Fitting an antibody to an acidic surface on a winged helix regulator

A surface that mixes carboxylates with leucines poses two problems for a binder, which must cover the hydrophobic side chains while giving the charged ones partners to replace lost water. Such a site was the target here, on a winged helix-turn-helix transcriptional regulator from an Acidimicrobiaceae bacterium. The binder was an antibody Fv. All structures and binding effects described were predicted by computer, and none was measured in a laboratory.

Target sequence: MSISTEPDISLVFADPLRREILDLLADEQLCTCHLVELTGAKQPTISHHLKVLKQFGIVESEAVGRNTYYRIVSSSLIDYANSLISLAKKASYSQKERLGCQ

Starting antibody: VH: QVQLVQSGGEVKKPGASVKVSCKASGYTFTKSFVSWVRQAPGQGLEWMGWIYPKNGHANYEQKFQGRVTMTTDTSTGTAYMELRSLTSDDTAVYYCARRQPGGGGPLALLNLGVWGQGTTVTVSS VL: DIQLTQSPDSLAVSLGERATINCKSSQSLFDEGNNKNRLAWYQQKPGQPPKLLIYWASTRESGVPDRFSGSGSGTDFTLTISSLQAEDVAVYYCQQSLTFRLTFGGGTKVDIK

Residues are numbered sequentially along each chain, not by an antibody scheme. Binder residues carry the label VH or VL, and unlabelled residues belong to the target. In the starting model, CDR-H2 met E20, D23 and the stretch from E37 to G40, while CDR-H3 and CDR-L1 converged on the loop around E28. VH F33 and VL F100 rested against L38.

The first candidate carried VH H57M in CDR-H2, and the prediction was, in a word, worse. Histidine had hydrogen-bonded to the backbone of E37 and lain against T39 and G40. Methionine, whose side chain has no comparable donor, only grazed E37 and G40. The VH K54 salt bridge to D23 and the VH N55 hydrogen bond to E20 also disappeared, suggesting that histidine helped seat the whole loop.

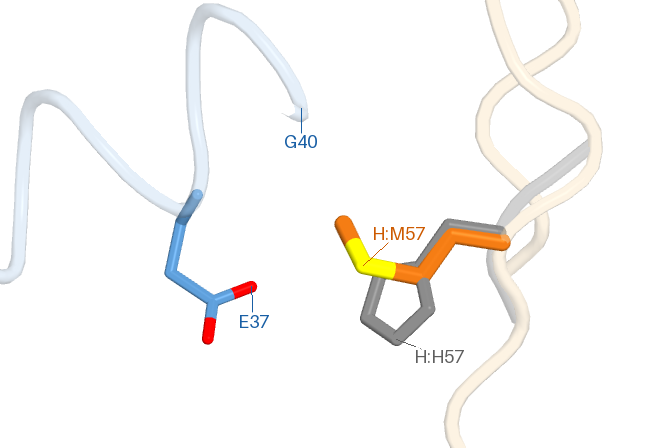
VH H57M is shown near E37 and G40, with the old binder laid onto the new pose, the old side chain gray, the new one orange and target residues blue. Only one of the repeated predictions is pictured each time, with dashes for its possible hydrogen bonds; the description keeps to bonds found in a majority of the models.

Once VH H57T was introduced, the antibody became a weaker predicted binder than the starting design. It could not be placed reliably on the target, so its contacts were unknown. Threonine can donate a hydrogen bond but is short, and the two replacements together suggested that this position needed both polarity and reach.

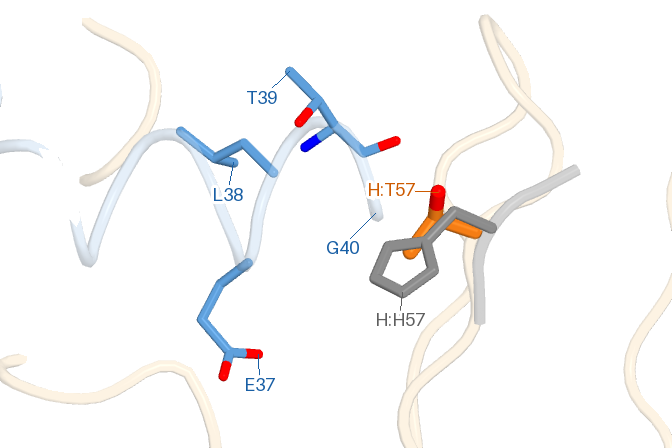
VH H57T is shown beside target residues E37, L38, T39 and G40.

The candidate with VH F33W + VL N34P underperformed the starting design in modelled binding and gave no dependable pose. Tryptophan enlarged the CDR-H1 ring that had touched L38, while proline removed the CDR-L1 amide that had bonded to the backbone of Q29. Either replacement could have been responsible.

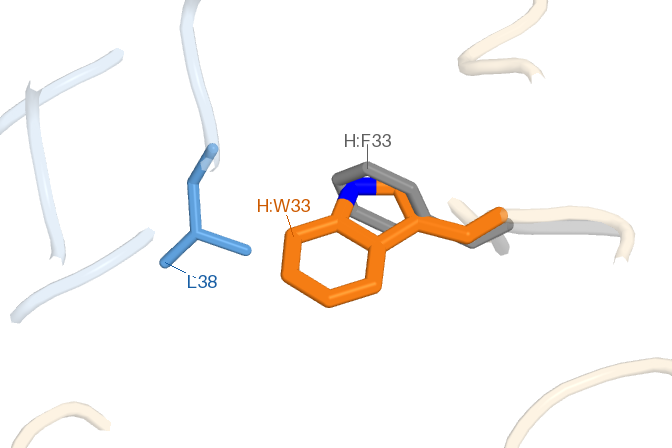
VH F33W appears beside L38, with the variant laid onto the earlier design's pose.

Summed up in a word, VH Y52R was predicted to be neutral. Arginine lay against E20, as the CDR-H2 tyrosine had, and added a salt bridge to it. The cost of desolvating the charges and ordering a flexible side chain may have offset that attraction. The starting design was retained.

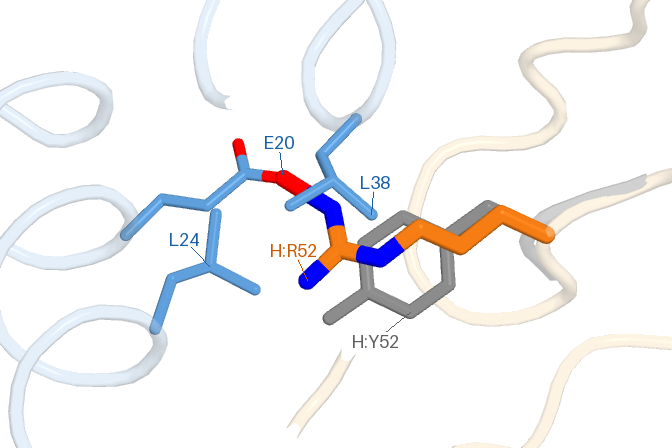
VH Y52R is shown with target residues E20, L24 and L38.

With VL G33R + VL R38V in CDR-L1, the antibody became a far weaker predicted binder, with no well-defined placement. The glycine had only brushed Q29, V64 and Y69, whereas VL R38 had formed a salt bridge with E28. Valine cannot supply that bridge, and the new arginine may have crowded the loop, but the two effects could not be separated.

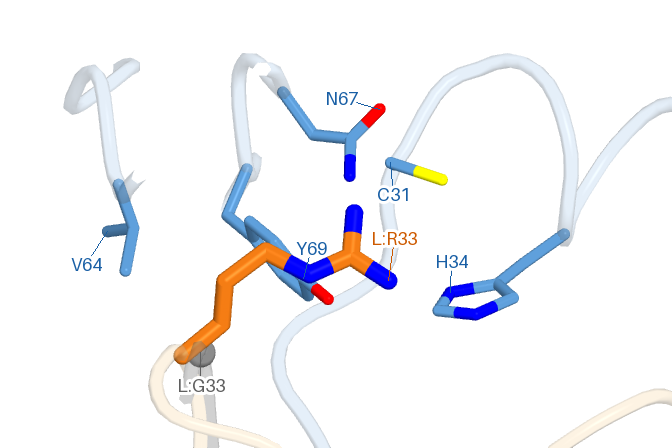
VL G33R appears among C31, H34, V64, N67 and Y69, with the variant laid onto the earlier design's pose.

The VL G33N candidate also fell short of the starting design in computed binding, and its position on the target was uncertain. Since this replacement came alone, the glycine evidently mattered despite its faint contacts. It may have allowed a close approach or a backbone conformation that other residues adopt less easily.

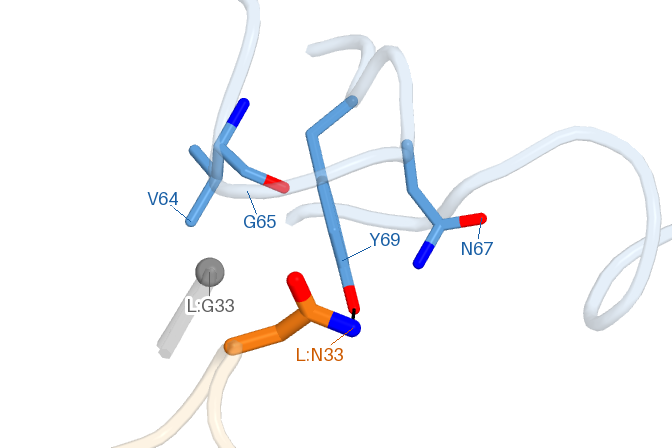
VL G33N is shown near target residues V64, G65, N67 and Y69.

For VH N55R in CDR-H2, the one-word prediction was better. Asparagine had hydrogen-bonded to E20 and to the backbone of T39. Arginine kept the backbone bond, formed a salt bridge with E20, and laid its longer side chain against L17, E20 and T39. It probably helped because it added charge pairing and packing while still linking both sites. This candidate became the best design so far.

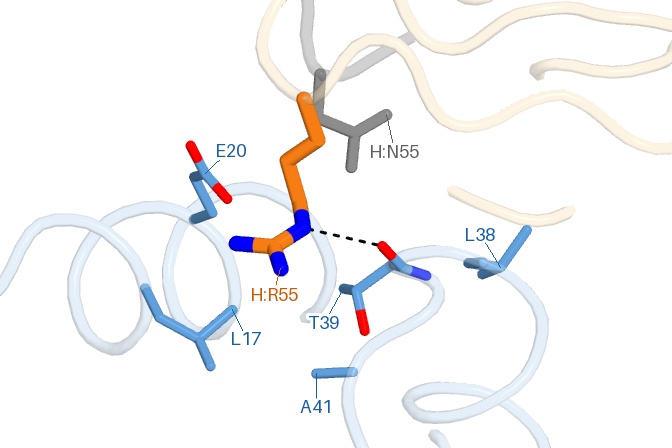
VH N55R is shown with target residues L17, E20, L38, T39 and A41.

Once VH Y52F + VH R99I was added to that design, predicted binding became far weaker, and no trustworthy complex emerged. In the best design so far, VH Y52 only skimmed E20 and L38, but VH R99 in CDR-H3 formed a salt bridge with D27. Depriving that carboxylate of its partner was a plausible cause, although the tyrosine hydroxyl had been removed at the same time.

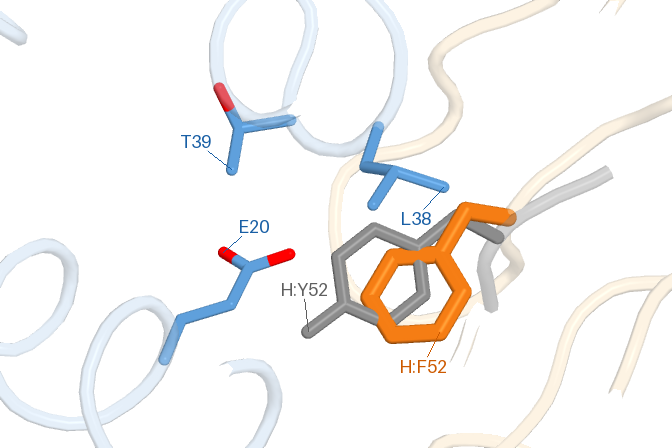
VH Y52F, one replacement of the pair, is shown near E20, L38 and T39.

The VH Y52H candidate underperformed the best design so far in predicted binding. Histidine touched E20 and L38 as lightly as tyrosine had, but contacts shifted elsewhere. VH P106 gained packing with L38 and VH L107 with H34, and VL D31 gained a hydrogen bond to Y69. Meanwhile, VH W50 lost its packing with L38, VH K54 its packing with E20, and VH R99 its salt bridge to D27. The exchange appeared to be unfavorable.

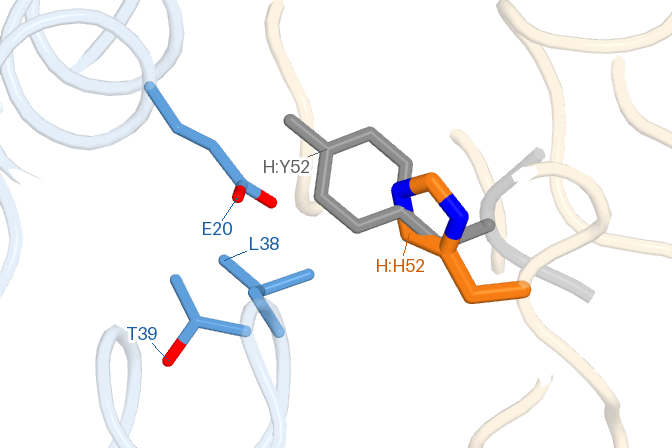
VH Y52H is shown beside target residues E20, L38 and T39.

Put briefly, VH L107F + VL R38V was predicted to be far worse, and the antibody had no reliable placement. Both original residues had engaged E28, the CDR-H3 leucine by packing and the arginine by a salt bridge. Both candidates containing VL R38V had thus suffered large losses, which implicated that bridge without isolating its contribution.

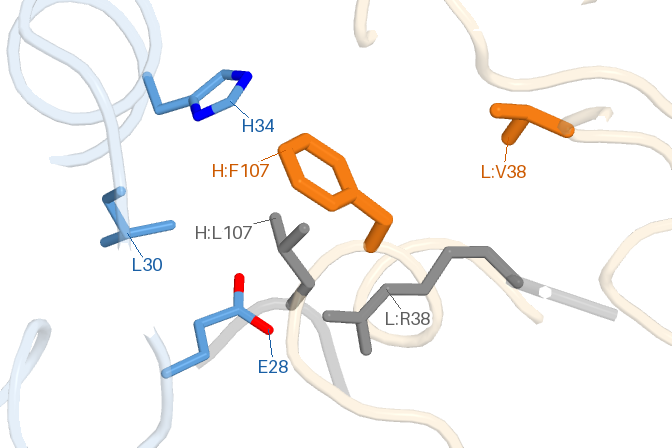
VH L107F + VL R38V is shown with target residues E28, L30 and H34.

When VH Y52F was introduced alone, the antibody became a weaker predicted binder than the best design so far. Phenylalanine settled against E20, while VH K54 lost its packing there. Tyrosine and the earlier neutral arginine both carry a polar group far from the backbone, which may have suited this acidic neighborhood better than phenylalanine or the shorter histidine. The loss was smaller than with VH Y52F + VH R99I, implying that replacing VH R99 had done additional harm.

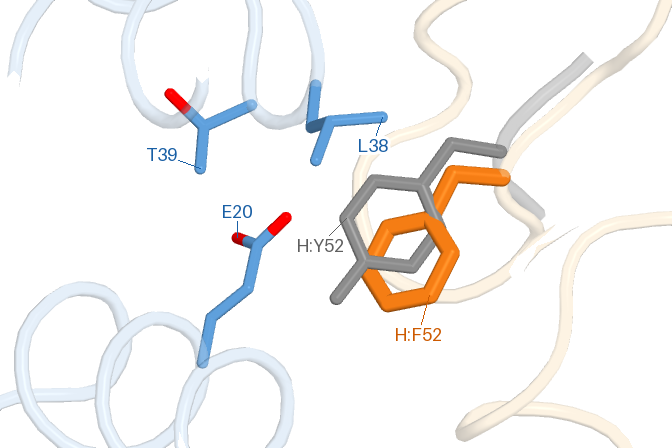
The single replacement VH Y52F is shown near E20, L38 and T39.

The VL N34W candidate fell far below the best design so far in modelled binding. Asparagine had rested against Q29 and hydrogen-bonded to its backbone. No dependable structure showed what tryptophan did instead, but its bulky ring probably could not reproduce that geometry. A need for a small polar residue was also consistent with the earlier pair containing VL N34P.

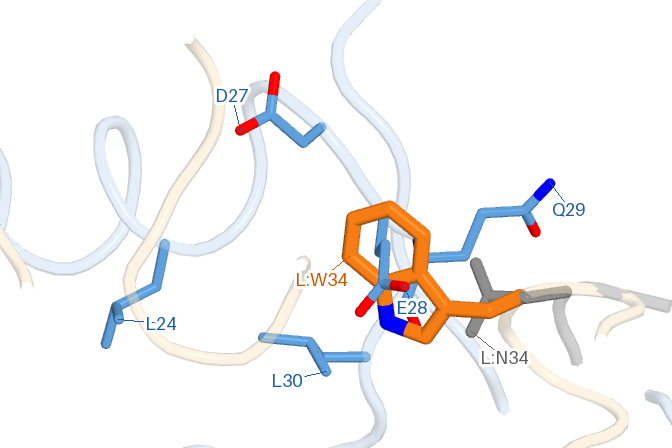
VL N34W appears near L24, D27, E28, Q29 and L30, with the variant laid onto the earlier design's pose.

The short verdict on VH G103S + VL G33Y was a far worse prediction, with the complex left unresolved. VH G103 in CDR-H3 had made no persistent target contact, and VL G33 had lightly touched Q29, V64 and Y69. The result agreed with a preference for glycine at VL G33, although serine could also have altered the shape of CDR-H3.

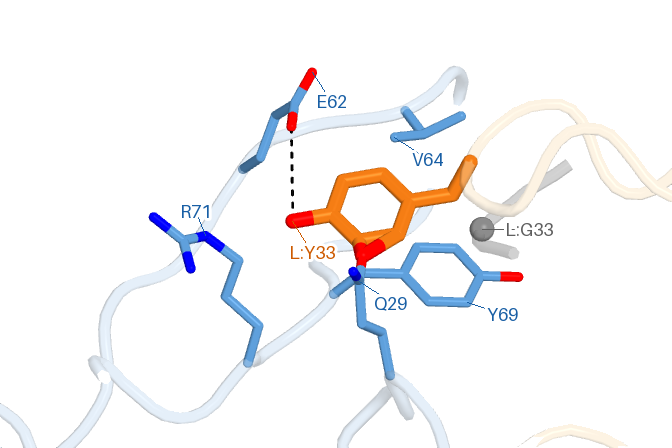
VL G33Y is shown with target residues Q29, E62, V64, Y69 and R71.

Once VL T99S was introduced in CDR-L3, the antibody became a tighter predicted binder. Neither threonine nor serine made a lasting contact with the target. Elsewhere, VH Y52 came to rest against T39, and VH L109 gained packing with E28 and a hydrogen bond to it from the binder's backbone. Removing a methyl group may have let the loops settle differently, though the contacts did not reveal how. This candidate, which retained VH N55R, became the best design so far.

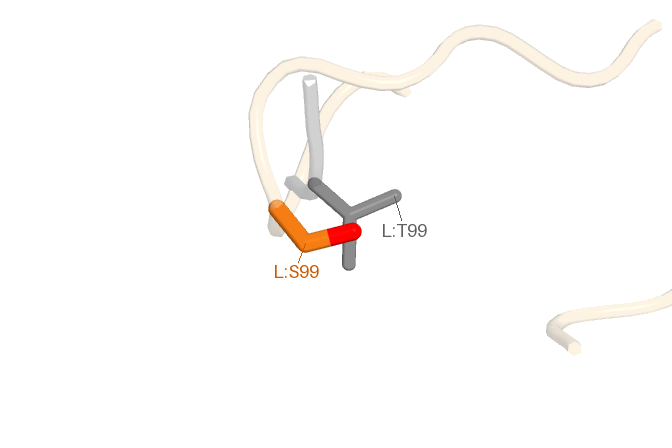
VL T99S is shown with no target residue close enough to be drawn.

The candidate adding VH P53F + VH L109I outperformed that design in predicted binding, and both replacements were kept. In CDR-H2, phenylalanine had no consistent target contact, like the proline before it, but neighboring VH K54 gained a salt bridge with E20. In CDR-H3, isoleucine preserved leucine's packing with L24, D27, E28 and L30, along with the backbone hydrogen bond to E28. The gain could have come from an adjustment of either loop, so neither replacement could be credited alone.

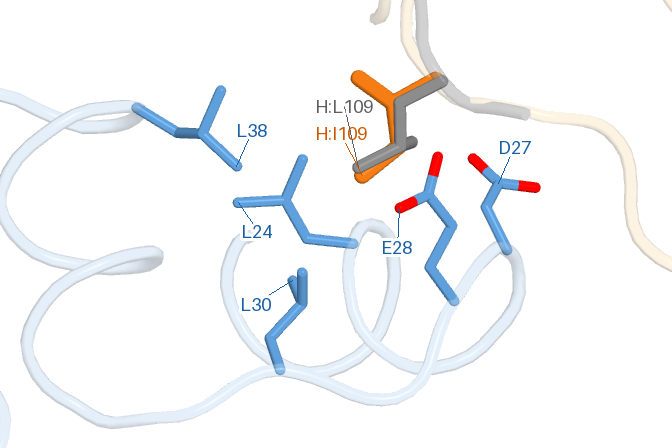
VH L109I is shown among target residues L24, D27, E28, L30 and L38.

The best design overall therefore carried VH P53F + VH N55R + VH L109I + VL T99S. It was predicted to bind far better than the starting antibody, and its interface was modelled with moderate confidence.

Final antibody: VH: QVQLVQSGGEVKKPGASVKVSCKASGYTFTKSFVSWVRQAPGQGLEWMGWIYFKRGHANYEQKFQGRVTMTTDTSTGTAYMELRSLTSDDTAVYYCARRQPGGGGPLAILNLGVWGQGTTVTVSS VL: DIQLTQSPDSLAVSLGERATINCKSSQSLFDEGNNKNRLAWYQQKPGQPPKLLIYWASTRESGVPDRFSGSGSGTDFTLTISSLQAEDVAVYYCQQSLSFRLTFGGGTKVDIK

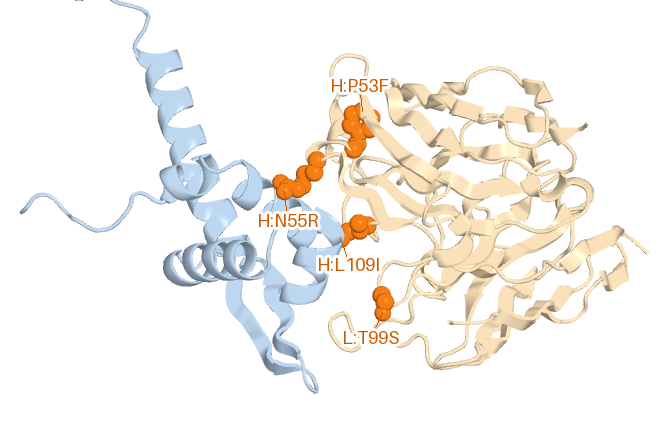
The whole final complex is shown with the target pale blue, the binder pale orange and the side chains that differ from the start as orange spheres.

For this target, the predictions favored positive side chains placed to meet particular carboxylates: VH K54 and VH R55 at E20, VH R99 at D27, and VL R38 at E28. An added salt bridge was not sufficient, since arginine brought no gain in place of VH Y52. The favored design also used polar side chains of suitable reach, with VH R55, VH H57 and VL N34 bonding to the target backbone and VH N59 to E37. Hydrophobic cover came from the aromatic VH F33, VH W50 and VL F100 around L38, and from the aliphatic VH I109 against L24 and L30. VL D31 remained close to the like charge of E28, a possible repulsion that no candidate tested.

The predictions disfavored methionine or threonine at VH H57, histidine or phenylalanine at VH Y52, added bulk at VL G33 or VL N34, and paired replacements that made VH R99 or VL R38 hydrophobic. They favored preserving these residues, using a long cationic side chain to span E20 and T39, and allowing selected changes just outside the contact surface, such as the smaller serine in place of VL T99.